Shaping a nanobody against the nucleoid-associated protein DWQ43_07360

A methionine sits on a helix in the middle of today's site, an oily side chain with aspartates and a glutamate for neighbours. It belongs to our target, the nucleoid-associated protein DWQ43_07360 from Acidobacteriota, and our binder is a nanobody. All the structures we discuss are computer predictions, and every effect comes from scoring their interfaces, with nothing measured at the bench.

The target sequence, which may be one domain of the protein, is: MKMPGGFDLNSMMQQAKEMQEQMGREMKEMKVEASAGGGAVAVKMRGDFEVLELVISPDLVKDGDTEMIQDLTVAALNEARRKVEESLKGKLGGMLPPGMGF

The starting nanobody is: QVQLQESGGGLVQAGGSLRLSCAASGNIKDITIMGWYRQAPGKEREFVAAISRKLRTLYADSVKGRFTISRDNAKNTVYLQMNSLKPEDTAVYYCASGPQSYWGQGTQVTVSS

This is the structural model for those sequences.
């Protein structure tokens, strides 16, 4: 199917498919690291938001403060998510919102 | 939403002491951990200390033995006692709370040699 003006709908659809596939590959190759509590909880996350690793300091576990462990884990995970979002917006050329100064 | 208000910064000579305070207000039920970060000019913000509702503490290695974090749960206020201050402690100090990230506007600490 061809459109007036030299546009080719099939070619445009194929280019969109290839771009989507490339973006998916770039997301899976991207990895970020984040931590909370000075490294007491550390996380690795892939660009498609899959959590790859979670490390909790043995000292934190010894204290037995479950609420602190949970809070630091949430904080580390959310920081990793923000880093992925910032990296994805940079690759897409989008404007990053003003946010955390980390 | 949570507001954090720091106070207690200032100018002090090396070897001196300062005590920072941070009062939390608003939806304080959302706050479980509170702490302090600092940022020197041209450097990234770094962790200083944190304290839980159960008063368990964490410190950066660079401040252990010199800084003490404490918390008054009834007042929703966290304190940072800073002793034996060094010029490298010069920074803007930010109060922070979690698990959702809330930040104060910062208070300047300057340690002269």
């Amino acid at each position: 199917m061809k459109m007036p003006g030299g546009f080719d709908l099939n070619s445009m659809m194929q280019q969109a498919k290839e771009m989507q596939e490339q973006m998916g590959r770039e997301m899976k190759e991207m990895k970020v690291e984040a931590s909370a509590g000075g490294g007491a909880v550390a996380v690795k996350m892939r660009g498609d938001f899959e959590v790859l690793e979670l490390v909790i300091s043995p000292d934190l576990v010894k204290d037995g403060d479950t609420e602190m462990i949970q809070d630091l884990t949430v904080a580390a995970l959310n920081e990793a998510r923000r880093k992925v979002e910032e990296s994805l917006k940079g690759k897409l050329g989008g404007m990053l919102p003003p946010g955390m100064g980390f | 939403q949570v507001q954090l208000q720091e106070s207690g910064g200032g100018l002090v000579q090396a070897g001196g002491s300062l005590r920072l305070s941070c009062a939390a207000s608003g939806n304080i039920k959302d706050i479980t951990i509170m702490g302090w970060y600092r940022q020197a000019p041209g450097k990234e913000r770094e962790f200083v200390a944190a304290i839980s509702r159960k008063l368990r503490t964490l410190y950066a290695d660079s401040v252990k033995g010199r800084f003490t974090i404490s918390r008054d749960n009834a007042k929703n206020t966290v304190y940072l006692q800073m002793n034996s201050l060094k010029p490298e402690d010069t920074a803007v100090y930010y109060c922070a709370s979690g698990p959702q990230s809330y930040w104060g506007q910062g208070t300047q600490v300057t340690v002269s040699s």

We number straight along each chain, without an antibody numbering scheme. The methionine is the target's M68. Around it lie the acidic D63, D65, E67 and D71, with the nonpolar L72, V74 and A75 further along the helix.

On the nanobody's side, T32 in CDR1 hydrogen-bonds to D71, while I33 rests against M68, D71 and L72. In CDR2, S52 hydrogen-bonds to D65, R53 forms a salt bridge with E67, R56 lies against D63 and D65, and L58 meets M68. P99 in CDR3 touches D71, and the framework's F47 covers the target's G37 and G38. Each design makes one or two swaps in the baseline, the best sequence so far. Swapped positions always belong to the nanobody.

1. We begin in CDR1 with I33F, which scores below the baseline. The isoleucine lies against the target's M68, D71 and L72, but with phenylalanine the prediction cannot place the nanobody reliably, so we have no new contacts to read. Both side chains are hydrophobic, which suggests a problem of shape: a rigid ring may not fit so close to the helix.

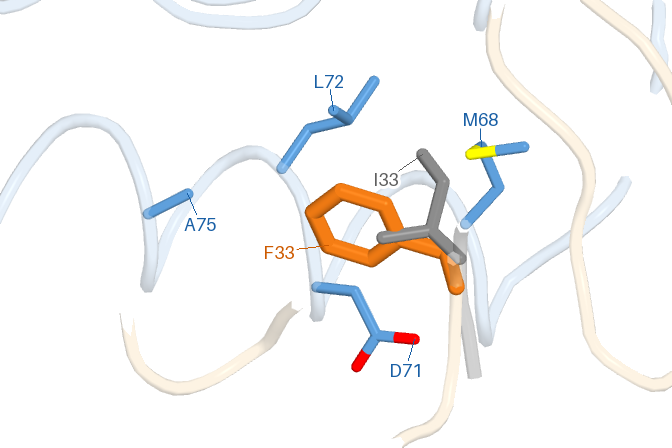
The I33F swap beside M68, D71, L72 and A75, with the old side chain in gray, the new one in orange and the target's residues in blue. Each close-up shows one of several predicted models, with close polar atoms joined by dashes; the description keeps to bonds found in a majority of the models.

2. Next comes I33Y+S101P, and it is predicted to bind worse. Again the position of the nanobody is uncertain. S101, in CDR3, only grazes the target's M100 in the baseline, though a proline there could alter the loop's backbone. We cannot separate the two swaps, but the result agrees with the idea that position 33 has little room for a ring, even one carrying a hydroxyl.

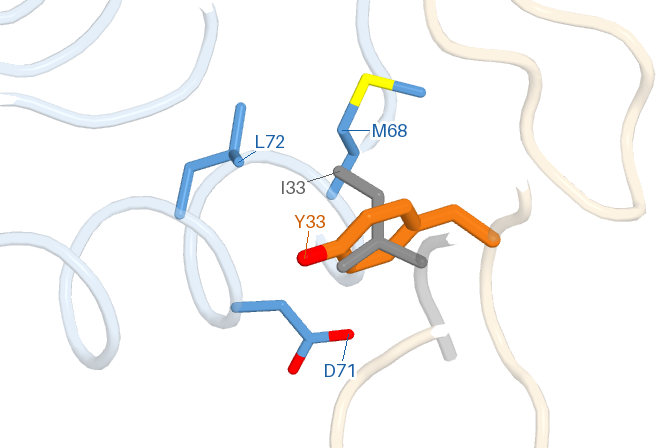
The I33Y swap, shown with the target's M68, D71 and L72.

3. K54N, in CDR2, scores above the baseline and replaces it. Both lysine and asparagine merely brush the target's D65, so the local contacts do not explain the gain. The whole nanobody shifts: R53 gains a backbone hydrogen bond to E67, while S52 loses its contact with M68 and the framework's W103 leaves the target's M100. Notice that we remove a positive charge beside an acidic patch and come out ahead. Counting charges would mislead us here.

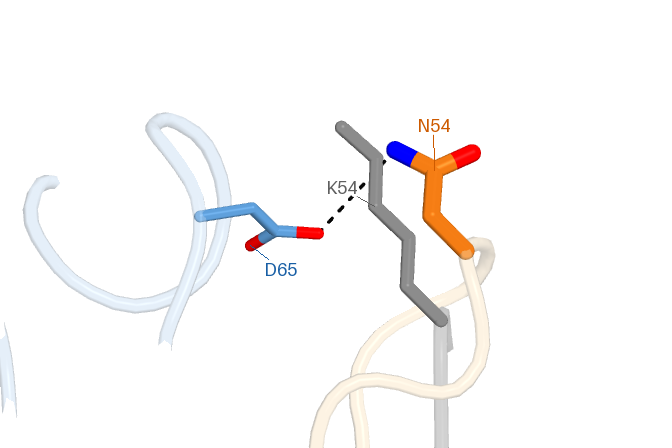
The K54N swap next to the target's D65.

4. With I33T+R56H, the nanobody is predicted to bind better, and both swaps join the baseline. Threonine 33 gives up the contact with the target's L72, but keeps those with M68 and D71, along with a backbone hydrogen bond to D71. Its hydroxyl adds a second bond to that aspartate. At 56, arginine lies against G64 and D65, whereas histidine lies against D63 and D65 and hydrogen-bonds to D65. Elsewhere, S52 regains M68 and R53 loses its backbone bond to E67. Each new side chain offers a donor to a carboxylate, a plausible reason for the gain, though we cannot say which matters more.

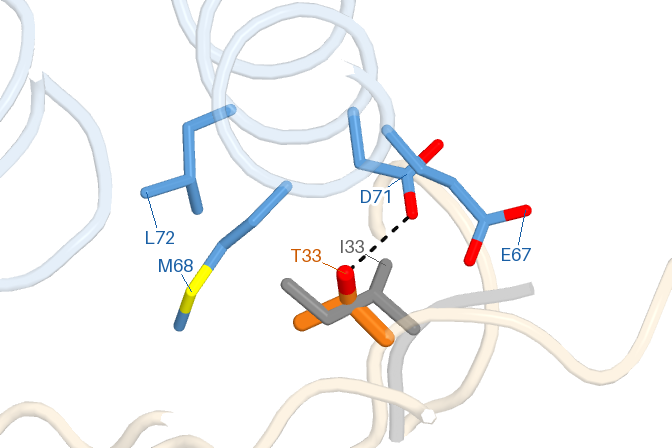
The I33T swap among the target's E67, M68, D71 and L72.

5. Now take H56F, which scores below the baseline. Phenylalanine actually touches more of the target, adding L60 and M68 to D63 and D65. R53 also gains contact and a backbone bond with E67, and L58 reaches G37. What disappears is the histidine's hydrogen bond to D65. A ring with no donor covers the carboxylate without replacing the water it displaces, and that cost probably outweighs the extra contact. H56 stays.

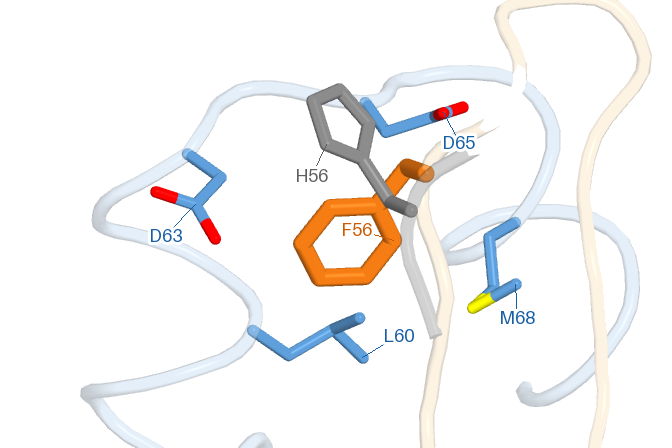
The H56F swap with the target's L60, D63, D65 and M68.

6. T32G+T33A scores about level with the baseline, so we keep both threonines. The swaps remove both hydroxyl bonds to the target's D71, and glycine 32 is left with only faint contact. Alanine 33 loses M68, but its backbone hydrogen-bonds to both E67 and D71. Meanwhile the nanobody's A50 meets M68, and R53 adds contact and a backbone bond with E67. These gains may offset the losses. Evidently the hydroxyls are dispensable, at least when small residues replace them.

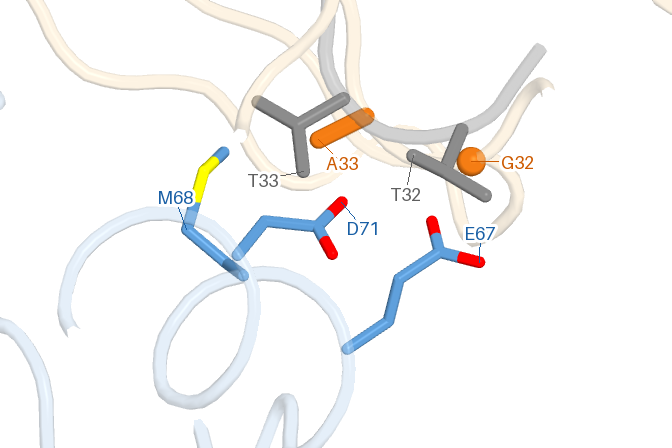
The T32G+T33A swaps facing the target's E67, M68 and D71.

7. For A50S, in CDR2, predicted binding is essentially unchanged. Alanine sits at the very edge of contact with the target's M68, and so does serine. The added hydroxyl finds no partner on the target, and the baseline keeps its alanine.

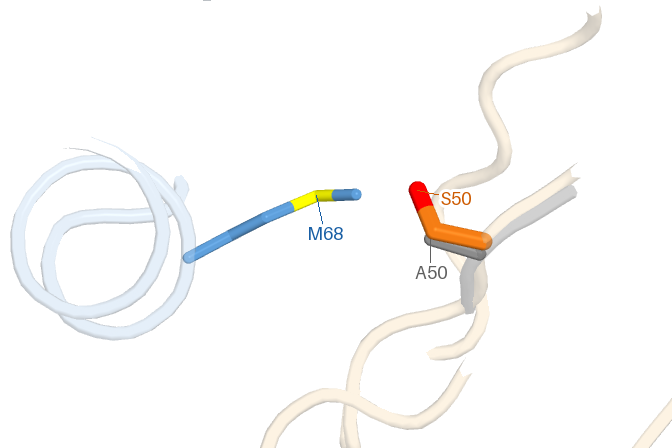
The A50S swap near the target's M68.

8. S52T+R53T is predicted to bind far worse. At first glance the contacts look healthy. Threonine 52 keeps the hydrogen bond to the target's D65 and presses against D65, E67 and M68, while threonine 53 bonds to E67 through both backbone and side chain. But the salt bridge from R53 to E67 is gone, T33 loses M68, and H56 loses D63. The missing charge pair could be responsible, or the extra methyl at 52 could be nudging its neighbours out of place. This design cannot tell us which.

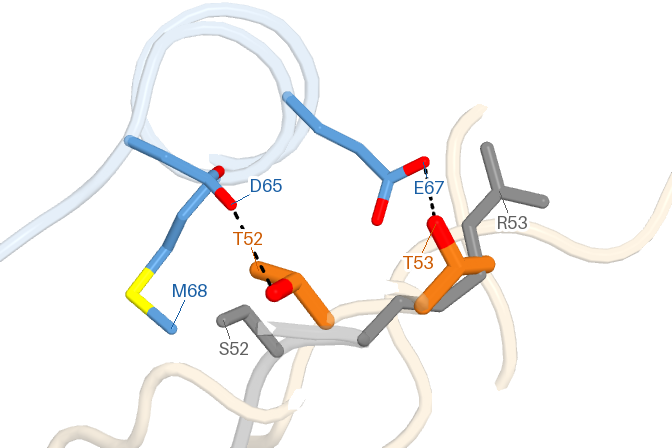
The S52T+R53T swaps with the target's D65, E67 and M68.

9. T32G on its own scores about the same as the baseline. Threonine's contact with the target's E67 and its hydrogen bond to D71 dwindle to a light touch on each, while R53 makes more contact with E67. We keep T32, but its bond seems to be worth little overall. And since design 6 is also level, alanine appears to be an acceptable stand-in at 33, at least beside this glycine.

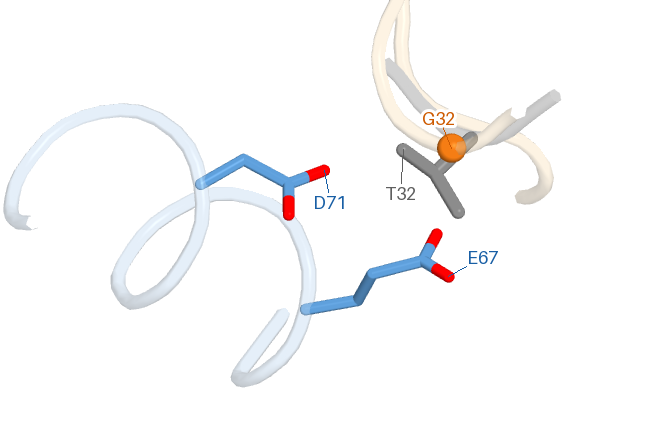
The T32G swap beside the target's E67 and D71.

10. The pair T32F+S52K scores far below the baseline. No dependable arrangement of the complex emerges, so we know only what the old residues do: T32 bonds to the target's D71, and S52 bonds to D65 while touching M68. Lysine might seem a natural partner for these acids, but it is much longer than serine, just as phenylalanine is much bulkier than threonine. Crowding at either position is a reasonable guess.

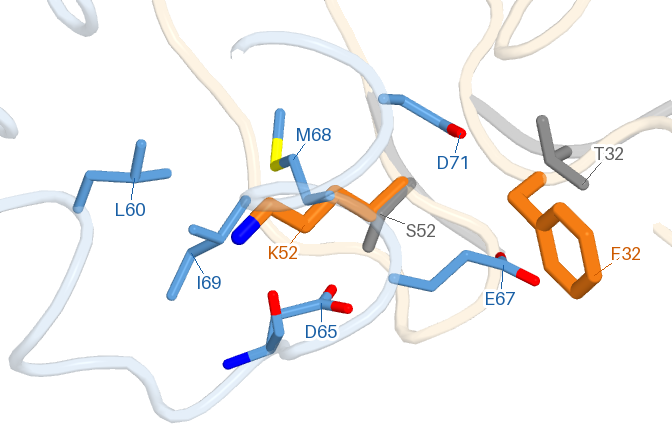
The T32F+S52K variant laid onto the earlier design's pose, with target residues including D65, E67, M68 and D71.

11. T32N+A50V leaves predicted binding about where it is, and neither swap is kept. Asparagine does what threonine does, touching the target's E67 and donating a hydrogen bond to D71. Valine 50, like alanine and serine, hardly reaches M68. With the contacts so similar, a level result makes sense.

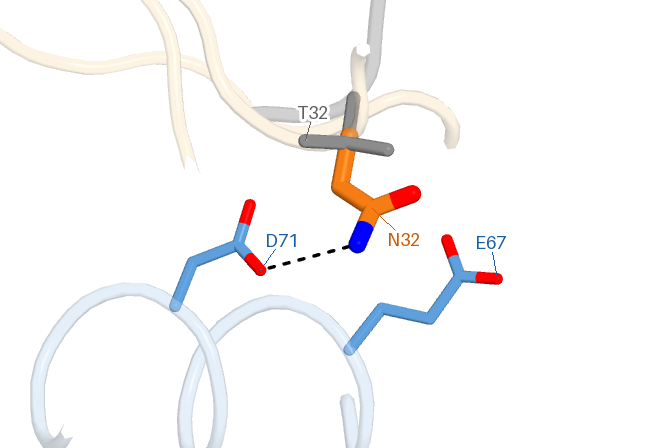
The T32N swap with the target's E67 and D71.

12. In CDR3, P99I scores neither above nor below the baseline to any real degree. Proline rests on the target's D71, V74 and A75. Isoleucine keeps the first two and loses A75, while R53 gains contact with E67. Either nonpolar side chain seems able to cover this stretch of helix, and the proline remains.

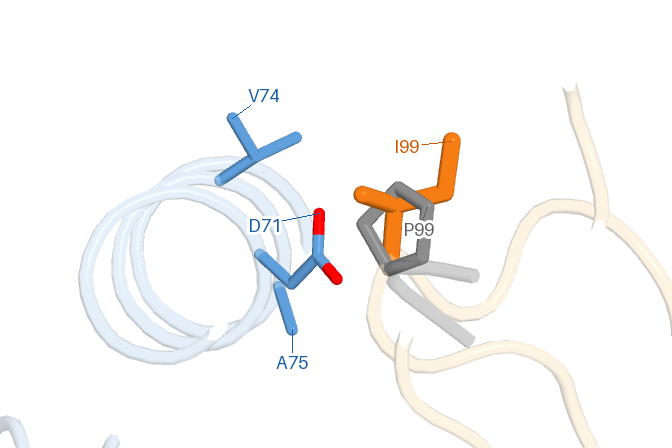
The P99I swap along the target's D71, V74 and A75.

13. S52R is predicted to bind far worse. The model can no longer settle on a placement for the nanobody, and this time a single swap is responsible. Serine fits against the target's M68 while bonding to D65. Arginine has a charge that complements the surrounding acids, but it most likely has nowhere to put its length. This also makes the lysine a sufficient suspect in design 10.

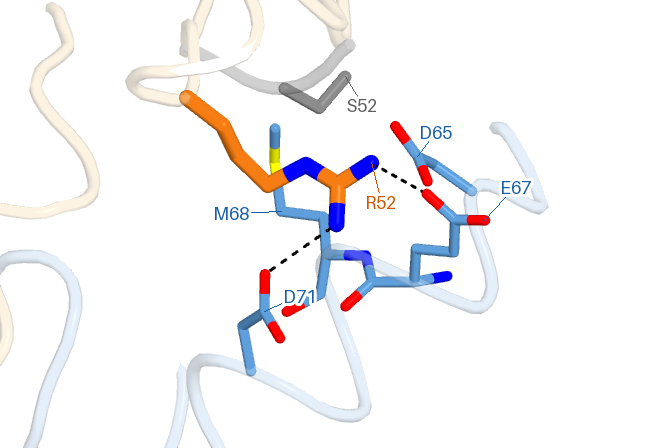
The S52R swap amid the target's D65, E67, M68 and D71.

14. T32V+S52G falls below the baseline. Valine touches the target's E67 and D71 but cannot hydrogen-bond through its side chain. Glycine 52 loses the bond to D65 and most of the contact with M68. The effects spread, as T33 lets go of M68 and P99 lets go of D71. Because position 32 can lose its hydroxyl without penalty in design 9, suspicion falls on the glycine, although valine is not tested alone. Being small is apparently not enough at 52.

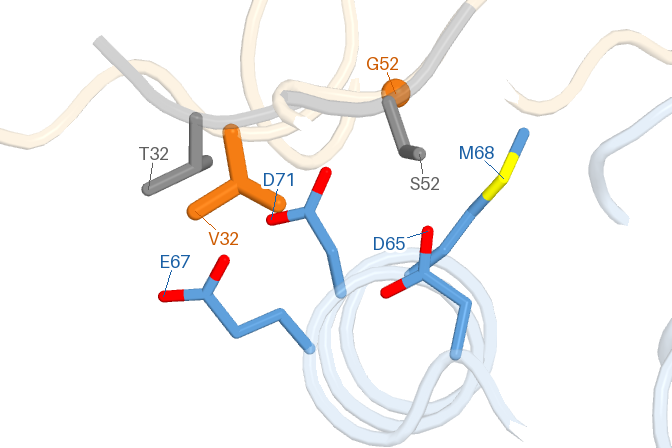
The T32V+S52G swaps with the target's D65, E67, M68 and D71.

15. S52V+G98N scores far below the baseline. The predicted complex is too uncertain to give us contacts. Valine takes away the hydroxyl that bonds to the target's D65 and adds a branch, while asparagine puts a side chain in CDR3 where glycine only skims D71. Every design that replaces S52 has lost ground, so valine is the likelier cause, but asparagine may contribute.

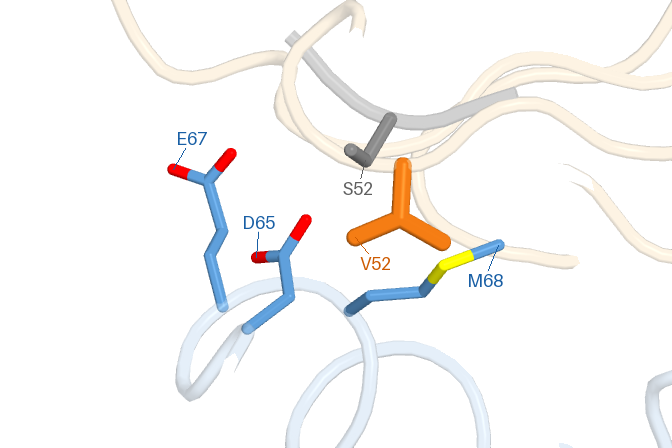
The S52V swap, with the variant laid onto the earlier design's pose, near the target's D65, E67 and M68.

16. G98I is predicted to bind better, and it becomes the baseline. Where glycine scarcely meets the target's D71, isoleucine lies against both D71 and L72, although the nanobody's Q100 loses its contact with A75. Recall that position 33 gives up L72 in design 4. That leucine now has a hydrophobic partner again, supplied by a different loop, and filling this space is the likely source of the gain.

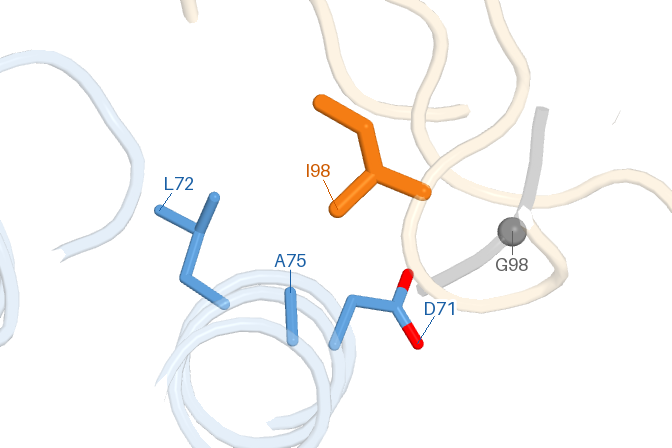
The G98I swap with the target's D71, L72 and A75.

That brings us to the best design overall, I33T+K54N+R56H+G98I. It scores far above the starting nanobody, and its interface is predicted with confidence. In this model, N54 also hydrogen-bonds to the target's D65.

The final sequence is: QVQLQESGGGLVQAGGSLRLSCAASGNIKDITTMGWYRQAPGKEREFVAAISRNLHTLYADSVKGRFTISRDNAKNTVYLQMNSLKPEDTAVYYCASIPQSYWGQGTQVTVSS

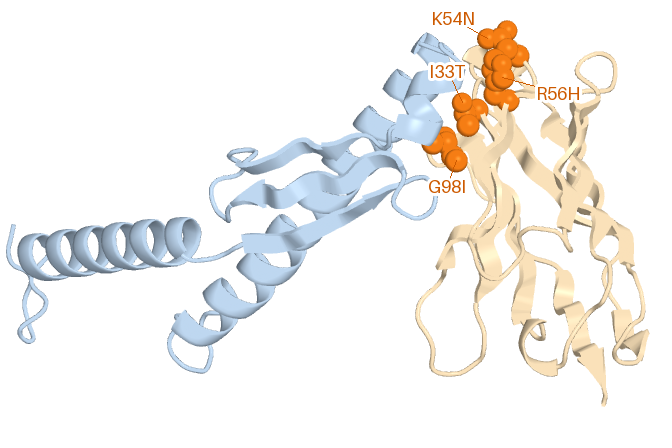
The whole final complex, with the target in pale blue, the nanobody in pale orange and the side chains that differ from the start as orange spheres.

So what does this target want? The predictions favor compact hydrogen-bond donors facing its acids. The nanobody's S52, N54 and H56 gather around the target's D65, R53 pairs its charge with E67, and CDR1 meets D71 through backbone and side chains. Position 52 looks the most demanding, with serine preferred to everything tried. Position 33 suits a small residue such as threonine, while 32 and 50 accept several modest side chains.

The predictions also favor nonpolar contact on the surfaces between and beside those acids: L58 on the target's M68, I98 on L72, proline or isoleucine at 99 on V74, and F47 over G37 and G38. They argue against aromatic rings at 33, long cationic side chains at 52, a ring without a donor at 56, and replacing S52 and R53 together. In these models, a side chain that fits its space and suits its neighbour does more than one that simply adds charge or bulk.